Interviewer: The binder covers a mostly helical surface, with neighbouring loops, on the restriction system Mrr-like N-terminal domain-containing protein from candidate division MSBL1.

The target sequence is: MHVASPNEYKEFRNTIKEVLSSAEEPMTWTEIKKKAKLKQKVPNNVWVRKMEKDIGLVRERSPKGTIWRLE

The starting antibody Fv is: VH: EVQLVESGGGLVQPGGSLRLSCAASGFTITNSFIHWVRQAPGKGLEWIGEIYPKSGVTNVHEKFKDRFTISVDKAKNSAYLQMNSLRAEDTAVYYCTRRNRPGKKRKYADVWGQGTLVTVSS VL: DIQLTQSPSSLSASVGDRVTITCRASESVKKYSVNLLQWYQQKPGKAPKLLIYAVSKLESGVPSRFSGSGSGTDFTLTISSLQPEDFATYYCQQKGLEYTFGQGTKLEIK

Predicted structure:
Amino acid sequence: MHVASPNEYKEFRNTIKEVLSSAEEPMTWTEIKKKAKLKQKVPNNVWVRKMEKDIGLVRERSPKGTIWRLE
Amino acid sequence: EVQLVESGGGLVQPGGSLRLSCAASGFTITNSFIHWVRQAPGKGLEWIGEIYPKSGVTNVHEKFKDRFTISVDKAKNSAYLQMNSLRAEDTAVYYCTRRNRPGKKRKYADVWGQGTLVTVSS
Amino acid sequence: DIQLTQSPSSLSASVGDRVTITCRASESVKKYSVNLLQWYQQKPGKAPKLLIYAVSKLESGVPSRFSGSGSGTDFTLTISSLQPEDFATYYCQQKGLEYTFGQGTKLEIK
């Protein structure tokens, strides 16, 4: 009944990396959720900060909201 | 032009060590994942591991992590594969490769070196 | 660790043939409804070349006669009309946790 295992982070990280690398444009969290059929309402902040270091994740403001891309 | 060049291969006895180099030119490796892949003579491709040079974070296949270490020297624009306790089955051509940076419309194709041969023989 | 098994291990075909190569994973490479699989081509004495990523998306410069499909554990690479430059060894690769390759499929001229 506690936090996800280390393998869950790695699977999520590799999935986000693939989704963003395959996209023609940066994506909002809502678009990522729809593409990967994620059930989380909001992103896991611990994992987001880890992905900034692990895969070069960048989040920035845009007219359609906060967008995600790889550096 | 964008290039990766491997070096440091050669003949080594079992139990020995070698350090392979992967020198990048035409781009800065800081924001590119660098992977090491090997191929034994007449065999298929085998992934060894990767490094994200900006952070220095590595991911090495469980099979190799006790004997092989991946590192980077940003000042020399180079990545390294340190191989210890070498065995006959480690005989292979070793490649380094860079994946395109995601989100850049794949402006730069994947880059592979031509490989460096390591022969482990008594 | 996820094992990938390709079929066939080798095949012979003629220019103009339709060729299908399969890749089967020991467990699903579909993570969060995203399939983490890609395909490489390798010619003798050369480094591998990425053909297809995200199961079905062609890498820049890859001819449209190449296509990929599949989901979960079963994937295919298809060449719709074989050309002389397509005789090579083909590898699938999964990226779920660690990155592993299939054993390869050698495509030879008949």

How do they meet?

Designer: Every structure and binding outcome here is computed, not measured. With each chain numbered sequentially, the light chain lies along target Asn7 to Ser22 and reaches target Lys35 to Leu38. The heavy chain covers target Lys17, Ser21, Lys53 to Gly56, and Glu71.

Interviewer: What do heavy P102R and light G96K do?

Designer: Predicted binding is improved, and this becomes the working design. Light Lys96 keeps glycine's backbone hydrogen bond to target Asn14 and adds a salt bridge to Glu11. Heavy Arg102 rests against target Ser22, whereas proline met Ser21. The new charge pair plausibly helps, though neither replacement is tested alone.

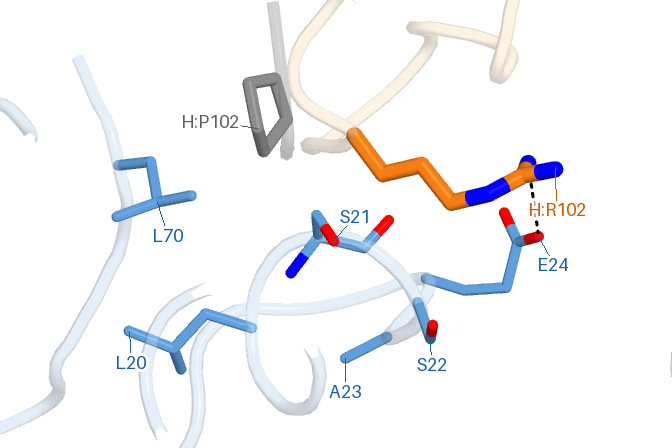
Heavy P102R appears near target Ser21 and Ser22, with the old side chain gray, the new one orange and target residues blue. The close-ups each come from a single predicted structure, whose polar contacts are dashed; the description keeps to bonds found in a majority of the models.

Interviewer: What about heavy E50D, R101D and R102L with light A54S?

Designer: That ranks worse, so the working design stands. Shortening heavy Glu50 loses its salt bridge to target Lys17. Heavy Asp101 takes over that pairing but gives up arginine's contacts with target Leu70 and Glu71. Heavy position 102 shifts from target Ser22 to Glu71, and light Ser54 gains hydrogen bonding to target Glu18. The gains apparently fall short of the losses.

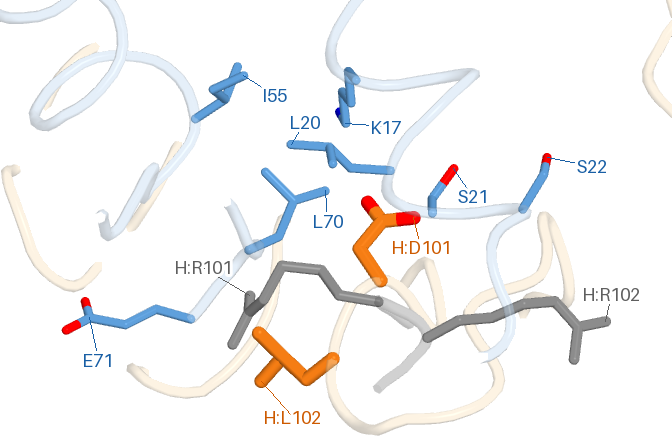
Heavy R101D and R102L are shown with target Lys17, Ser22 and Glu71.

Interviewer: And heavy I34L, K104R and R106G with light L97E?

Designer: Predicted binding is greatly reduced, and the complex cannot be modelled reliably. The heavy positions had little target contact, but light Leu97 lay against target Asn7, Lys10 and Glu11. Putting a charge on that packing surface may be costly.

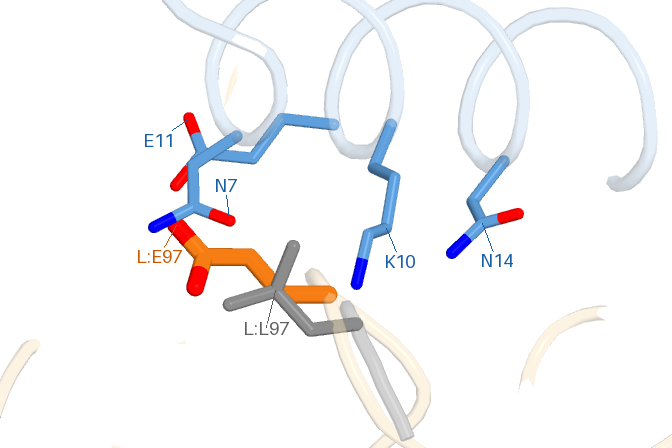
Light L97E is shown beside target Asn7, Lys10 and Glu11.

Interviewer: How does heavy Y52F fare with light K31R, V34T and L97M?

Designer: It ranks far worse. All the replaced residues touched the target: heavy Tyr52 at Ile55 and Gly56, light Lys31 and Leu97 around Glu11, and light Val34 at Thr15 and Ala36. The changes look conservative, but without a dependable structure the cause stays open.

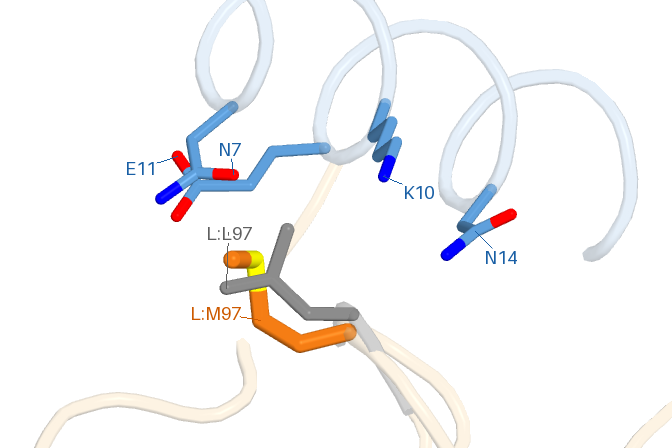
Light L97M, overlaid on the earlier pose, sits by target Lys10 and Glu11.

Interviewer: Suppose the replacements are heavy R102Y and light K96H?

Designer: They are predicted to destabilize the complex severely, and the binder's placement is uncertain. Histidine is mostly neutral, so it probably cannot reproduce light Lys96's salt bridge to target Glu11. Tyrosine also puts a rigid ring where flexible heavy Arg102 met target Ser22.

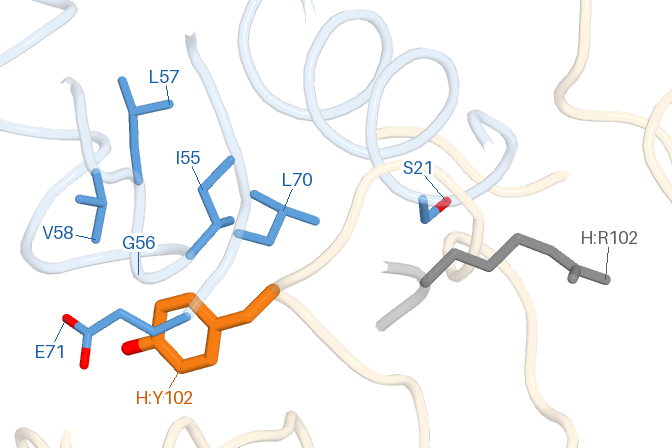
Heavy R102Y is laid onto the earlier pose near target Ser21, Ile55 and Leu70.

Interviewer: What comes of heavy R101Q and light V34I?

Designer: This is expected to be a stronger binder, and both carry forward. Light Ile34 keeps valine's contacts with target Thr15 and Ala36 and also reaches Val19 and Lys35, while light Ser33 gains hydrogen bonds to the nearby target backbone. Heavy Gln101 only grazes target Leu70 and Glu71, which arginine held. Fuller nonpolar packing may outweigh that loss.

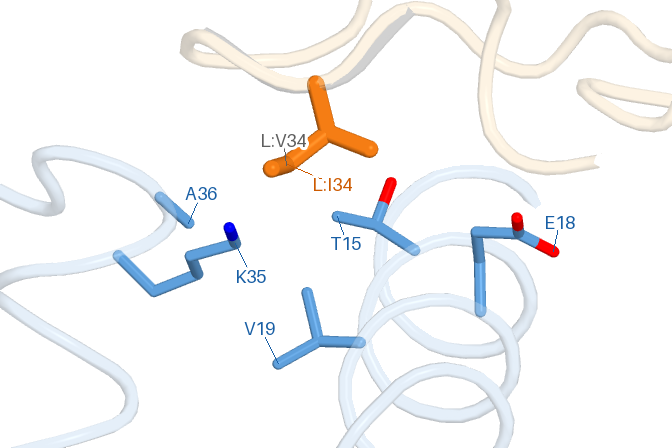
Light V34I is shown among target Thr15, Val19, Lys35 and Ala36.

Interviewer: Where do heavy N31S, N100R and Y108R with light V55A land?

Designer: They rank better and join the working design. The contacts do not explain why. Heavy Ser31 brushes target Glu71 as asparagine did, heavy Arg108 gains only a faint touch on target Ser22, and the other positions make no lasting contact before or after.

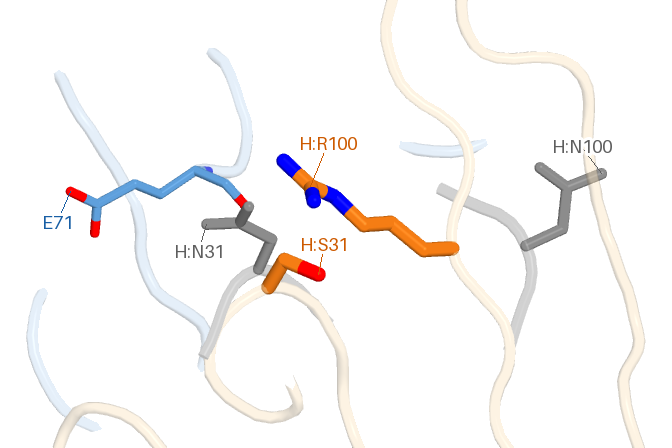
Heavy N100R and N31S are drawn with target Glu71.

Interviewer: What happens with heavy Y52W and light L36N?

Designer: Predicted binding is sharply reduced. Heavy Trp52 still covers target Ile55 and Gly56 but loses tyrosine's hydrogen bond to Glu71. Light Asn36 gives up leucine's packing against target Thr15 and Glu18, and light Ser33 loses its bonds to the target backbone. A polar residue at light 36 may loosen that whole loop.

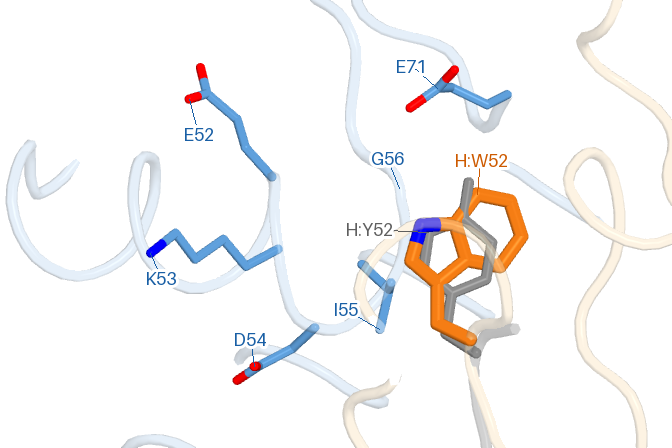
Heavy Y52W appears beside target Ile55, Gly56 and Glu71.

Interviewer: And light I34T with light Y99R?

Designer: A much weaker binder is expected, with no trustworthy arrangement of the complex. Threonine is smaller and more polar than light Ile34, which suited nonpolar target Val19 and Ala36. Light Tyr99 only skimmed target Asn14 and Lys17, but arginine there might repel the lysine.

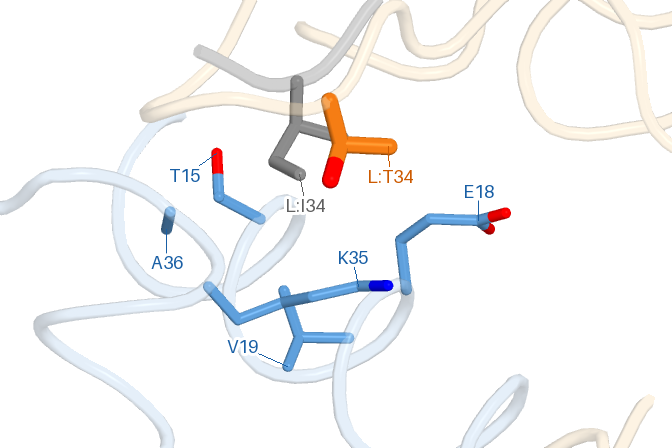
Light I34T is superimposed on the earlier pose by target Thr15, Val19 and Ala36.

Interviewer: How about heavy R102P and R108N with light V29K and I34V?

Designer: The design ranks far worse, and its new contacts cannot be read reliably. Heavy Pro102 and light Val34 undo parts of earlier gains, the valine perhaps losing target Val19. Light Val29 had no stable target contact, so any harm from lysine may come through loop shape.

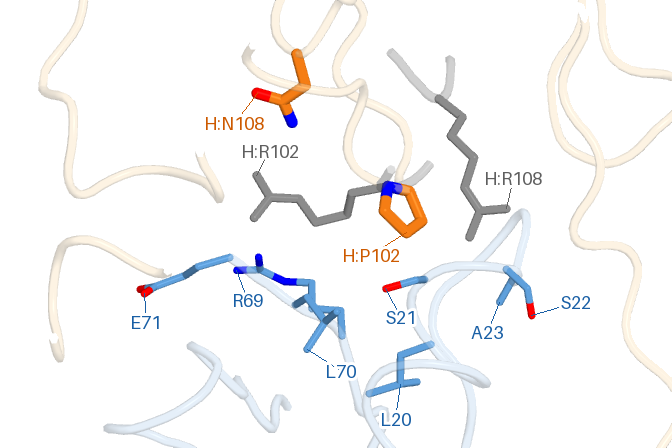
Heavy R102P and R108N are shown near target Ser22 and Arg69.

Interviewer: What follows from heavy E50D and K54R with light K96N and Y99D?

Designer: These are predicted to destabilize the complex substantially. Heavy Arg54 preserves the salt bridge to target Glu71, but heavy Asp50 loses the one to target Lys17, and light Asn96 the one to target Glu11. Light Asp99 loses tyrosine's faint contacts. The missing charge pairs are a likely cause.

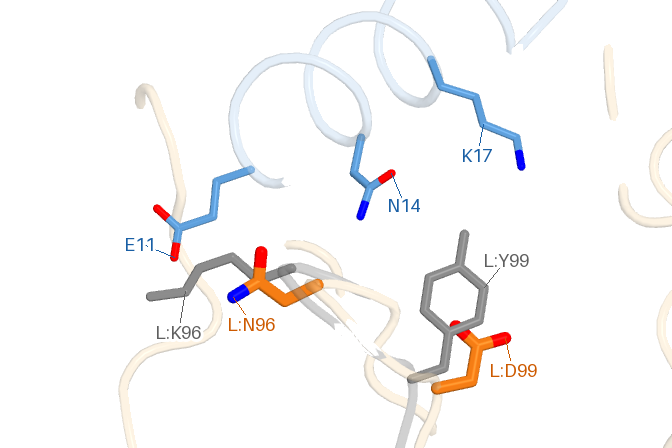
Light K96N and Y99D appear with target Glu11, Asn14 and Lys17.

Interviewer: What about Y52F, R99P, K104R and D110A, all in the heavy chain?

Designer: Predicted binding is improved, making this the working design. Heavy Phe52 stays on target Ile55 and Gly56 without tyrosine's hydrogen bond to Glu71, so the hydroxyl looks dispensable. Heavy Arg104 settles against target Glu24, which lysine only brushed, and heavy Arg102 now engages target Glu24 and Glu25. Heavy positions 99 and 110 remain off the interface but may reshape the loop.

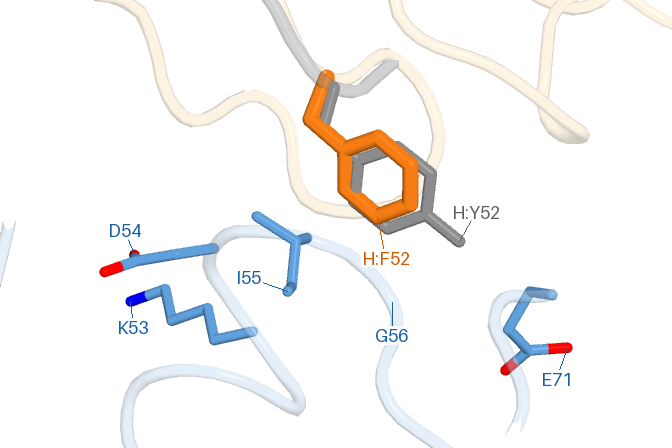
Heavy Y52F is drawn beside target Ile55, Gly56 and Glu71.

Interviewer: How do heavy F52I and light Y32G compare?

Designer: They rank worse. Light Tyr32 nestled among target Phe12, Thr15, Ala36 and Leu38, and glycine has no side chain to fill that space. Heavy Ile52 keeps target Ile55 but trades Gly56 for Asp54. Lost aromatic packing probably matters at one site or both.

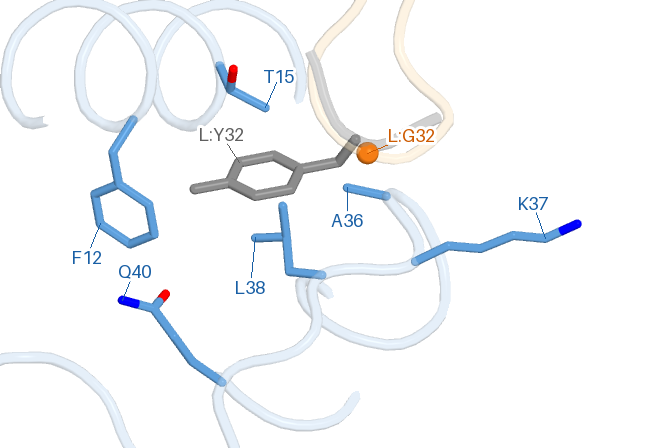
Light Y32G is shown with target Phe12, Thr15, Ala36 and Leu38.

Interviewer: And heavy F33V and F52S with light L36D and L97E?

Designer: Predicted binding is greatly reduced, and no convincing bound structure emerges. The heavy replacements remove the rings that met target Ile55. The light ones swap packing leucines for acids near target Glu18 and Glu11, possibly adding repulsion to the loss of hydrophobic surface.

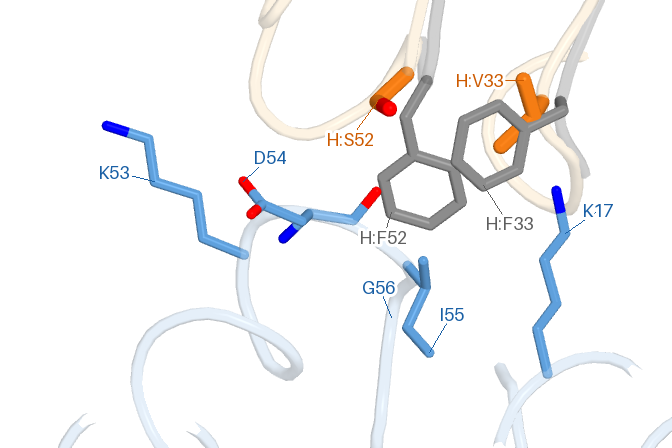
Heavy F52S and F33V, placed on the earlier pose, appear near target Lys17 and Ile55.

Interviewer: What is the result of heavy S55Q with light Y53S, K95F and L97F?

Designer: It is expected to be a far weaker binder, with an unresolved position on the target. Phenylalanine cannot keep light Lys95's salt bridge to target Glu18. Heavy Ser55's hydrogen bond to the target Lys53 backbone is also at risk, as is packing by light Tyr53 and Leu97, so no single cause stands out.

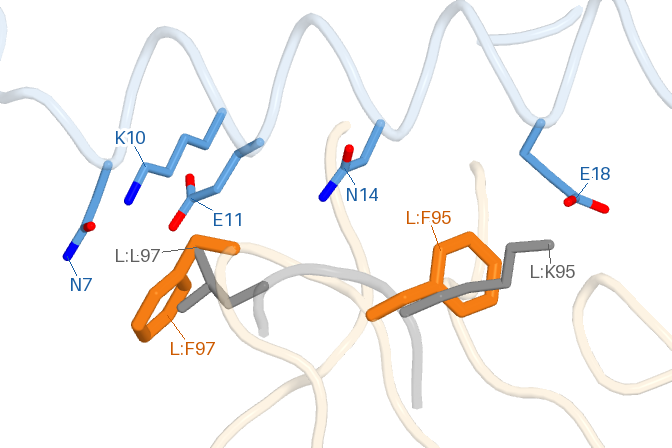
Light L97F and K95F are drawn with target Lys10, Glu11 and Glu18.

Interviewer: What do heavy R102A and light E98Q change?

Designer: They are predicted to destabilize the complex. Heavy Arg102 stretched along target Ala23 to Pro26 and hydrogen-bonded to the Glu24 backbone, whereas alanine reaches only target Ser21 and Leu70. Neutral light Gln98 loses glutamate's salt bridge to target Lys10. Either loss could account for it.

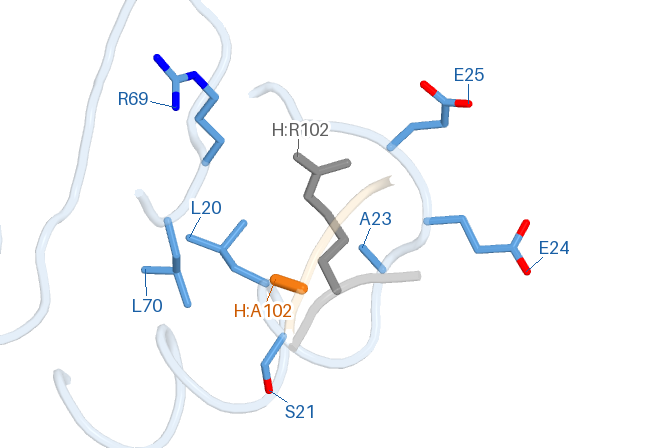
Heavy R102A appears by target Ser21, Glu24, Glu25 and Leu70.

Interviewer: And heavy A109L with light S33N?

Designer: That ranks far worse. Light Asn33 touches target Ala36 and Lys37 but lacks serine's hydrogen bonds to the backbone of target Lys35 and Ala36, suggesting that a small hydroxyl fits better. Heavy position 109 stays off the target, though leucine may act indirectly, since heavy Arg102 loses packing along target Ala23 to Glu25.

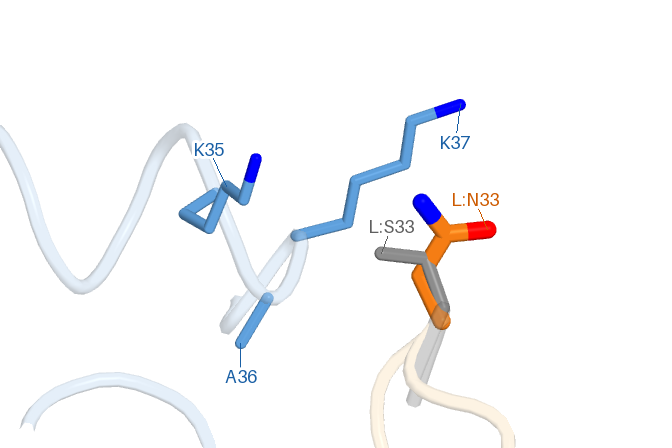
Light S33N is shown beside target Lys35, Ala36 and Lys37.

Interviewer: How do heavy K54P and R102G fare with light K96G and L97E?

Designer: Predicted binding is much reduced. The salt bridges from heavy Lys54 to target Glu71 and light Lys96 to target Glu11 disappear, and heavy Gly102 retains only its backbone bond to target Ser21. Light Glu97 exchanges leucine's packing for a salt bridge to target Lys10, apparently too little compensation.

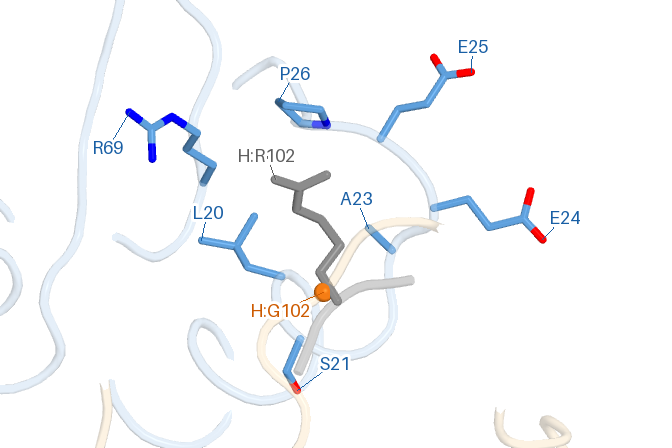
Heavy R102G is drawn with target Ser21 and Ala23 to Pro26.

Interviewer: Which design is best overall?

Designer: The working design, which ranks far better than the start and has a confidently predicted interface. It carries heavy N31S, Y52F, R99P, N100R, R101Q, P102R, K104R, Y108R and D110A, with light V34I, V55A and G96K.

Its sequence is: VH: EVQLVESGGGLVQPGGSLRLSCAASGFTITSSFIHWVRQAPGKGLEWIGEIFPKSGVTNVHEKFKDRFTISVDKAKNSAYLQMNSLRAEDTAVYYCTRPRQRGRKRKRAAVWGQGTLVTVSS VL: DIQLTQSPSSLSASVGDRVTITCRASESVKKYSINLLQWYQQKPGKAPKLLIYAASKLESGVPSRFSGSGSGTDFTLTISSLQPEDFATYYCQQKKLEYTFGQGTKLEIK

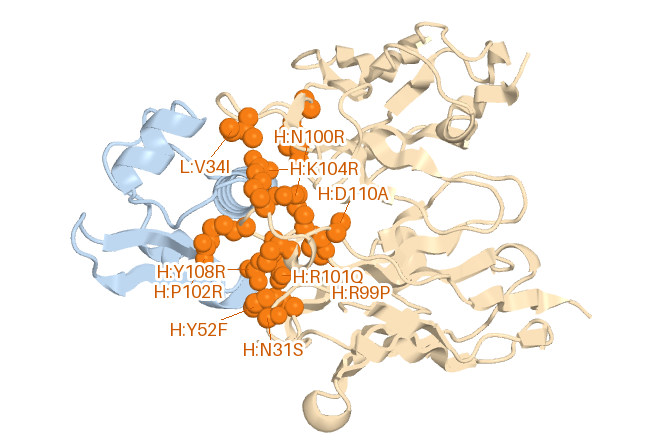
The final complex shows the target in pale blue, the binder in pale orange and changed side chains as orange spheres.

Interviewer: So what does this target want from a binder?

Designer: The predictions favor matched charges: light Lys31 and Lys96 for target Glu11, light Lys95 for target Glu18, light Glu98 for target Lys10, and heavy Lys54 for target Glu71. They favor aromatic rings at heavy 33 and 52 around target Ile55 and at light 32 beside target Phe12, with isoleucine at light 34 and leucines at light 36 and 97 along the helix. Exposed target backbone suits small serines at light 33 and heavy 55, and a long arginine at heavy 102.

Because the replacements come in groups, each preference is an inference. Together they argue against making the packing residues small or polar, neutralizing those charge pairs, or enlarging light Ser33.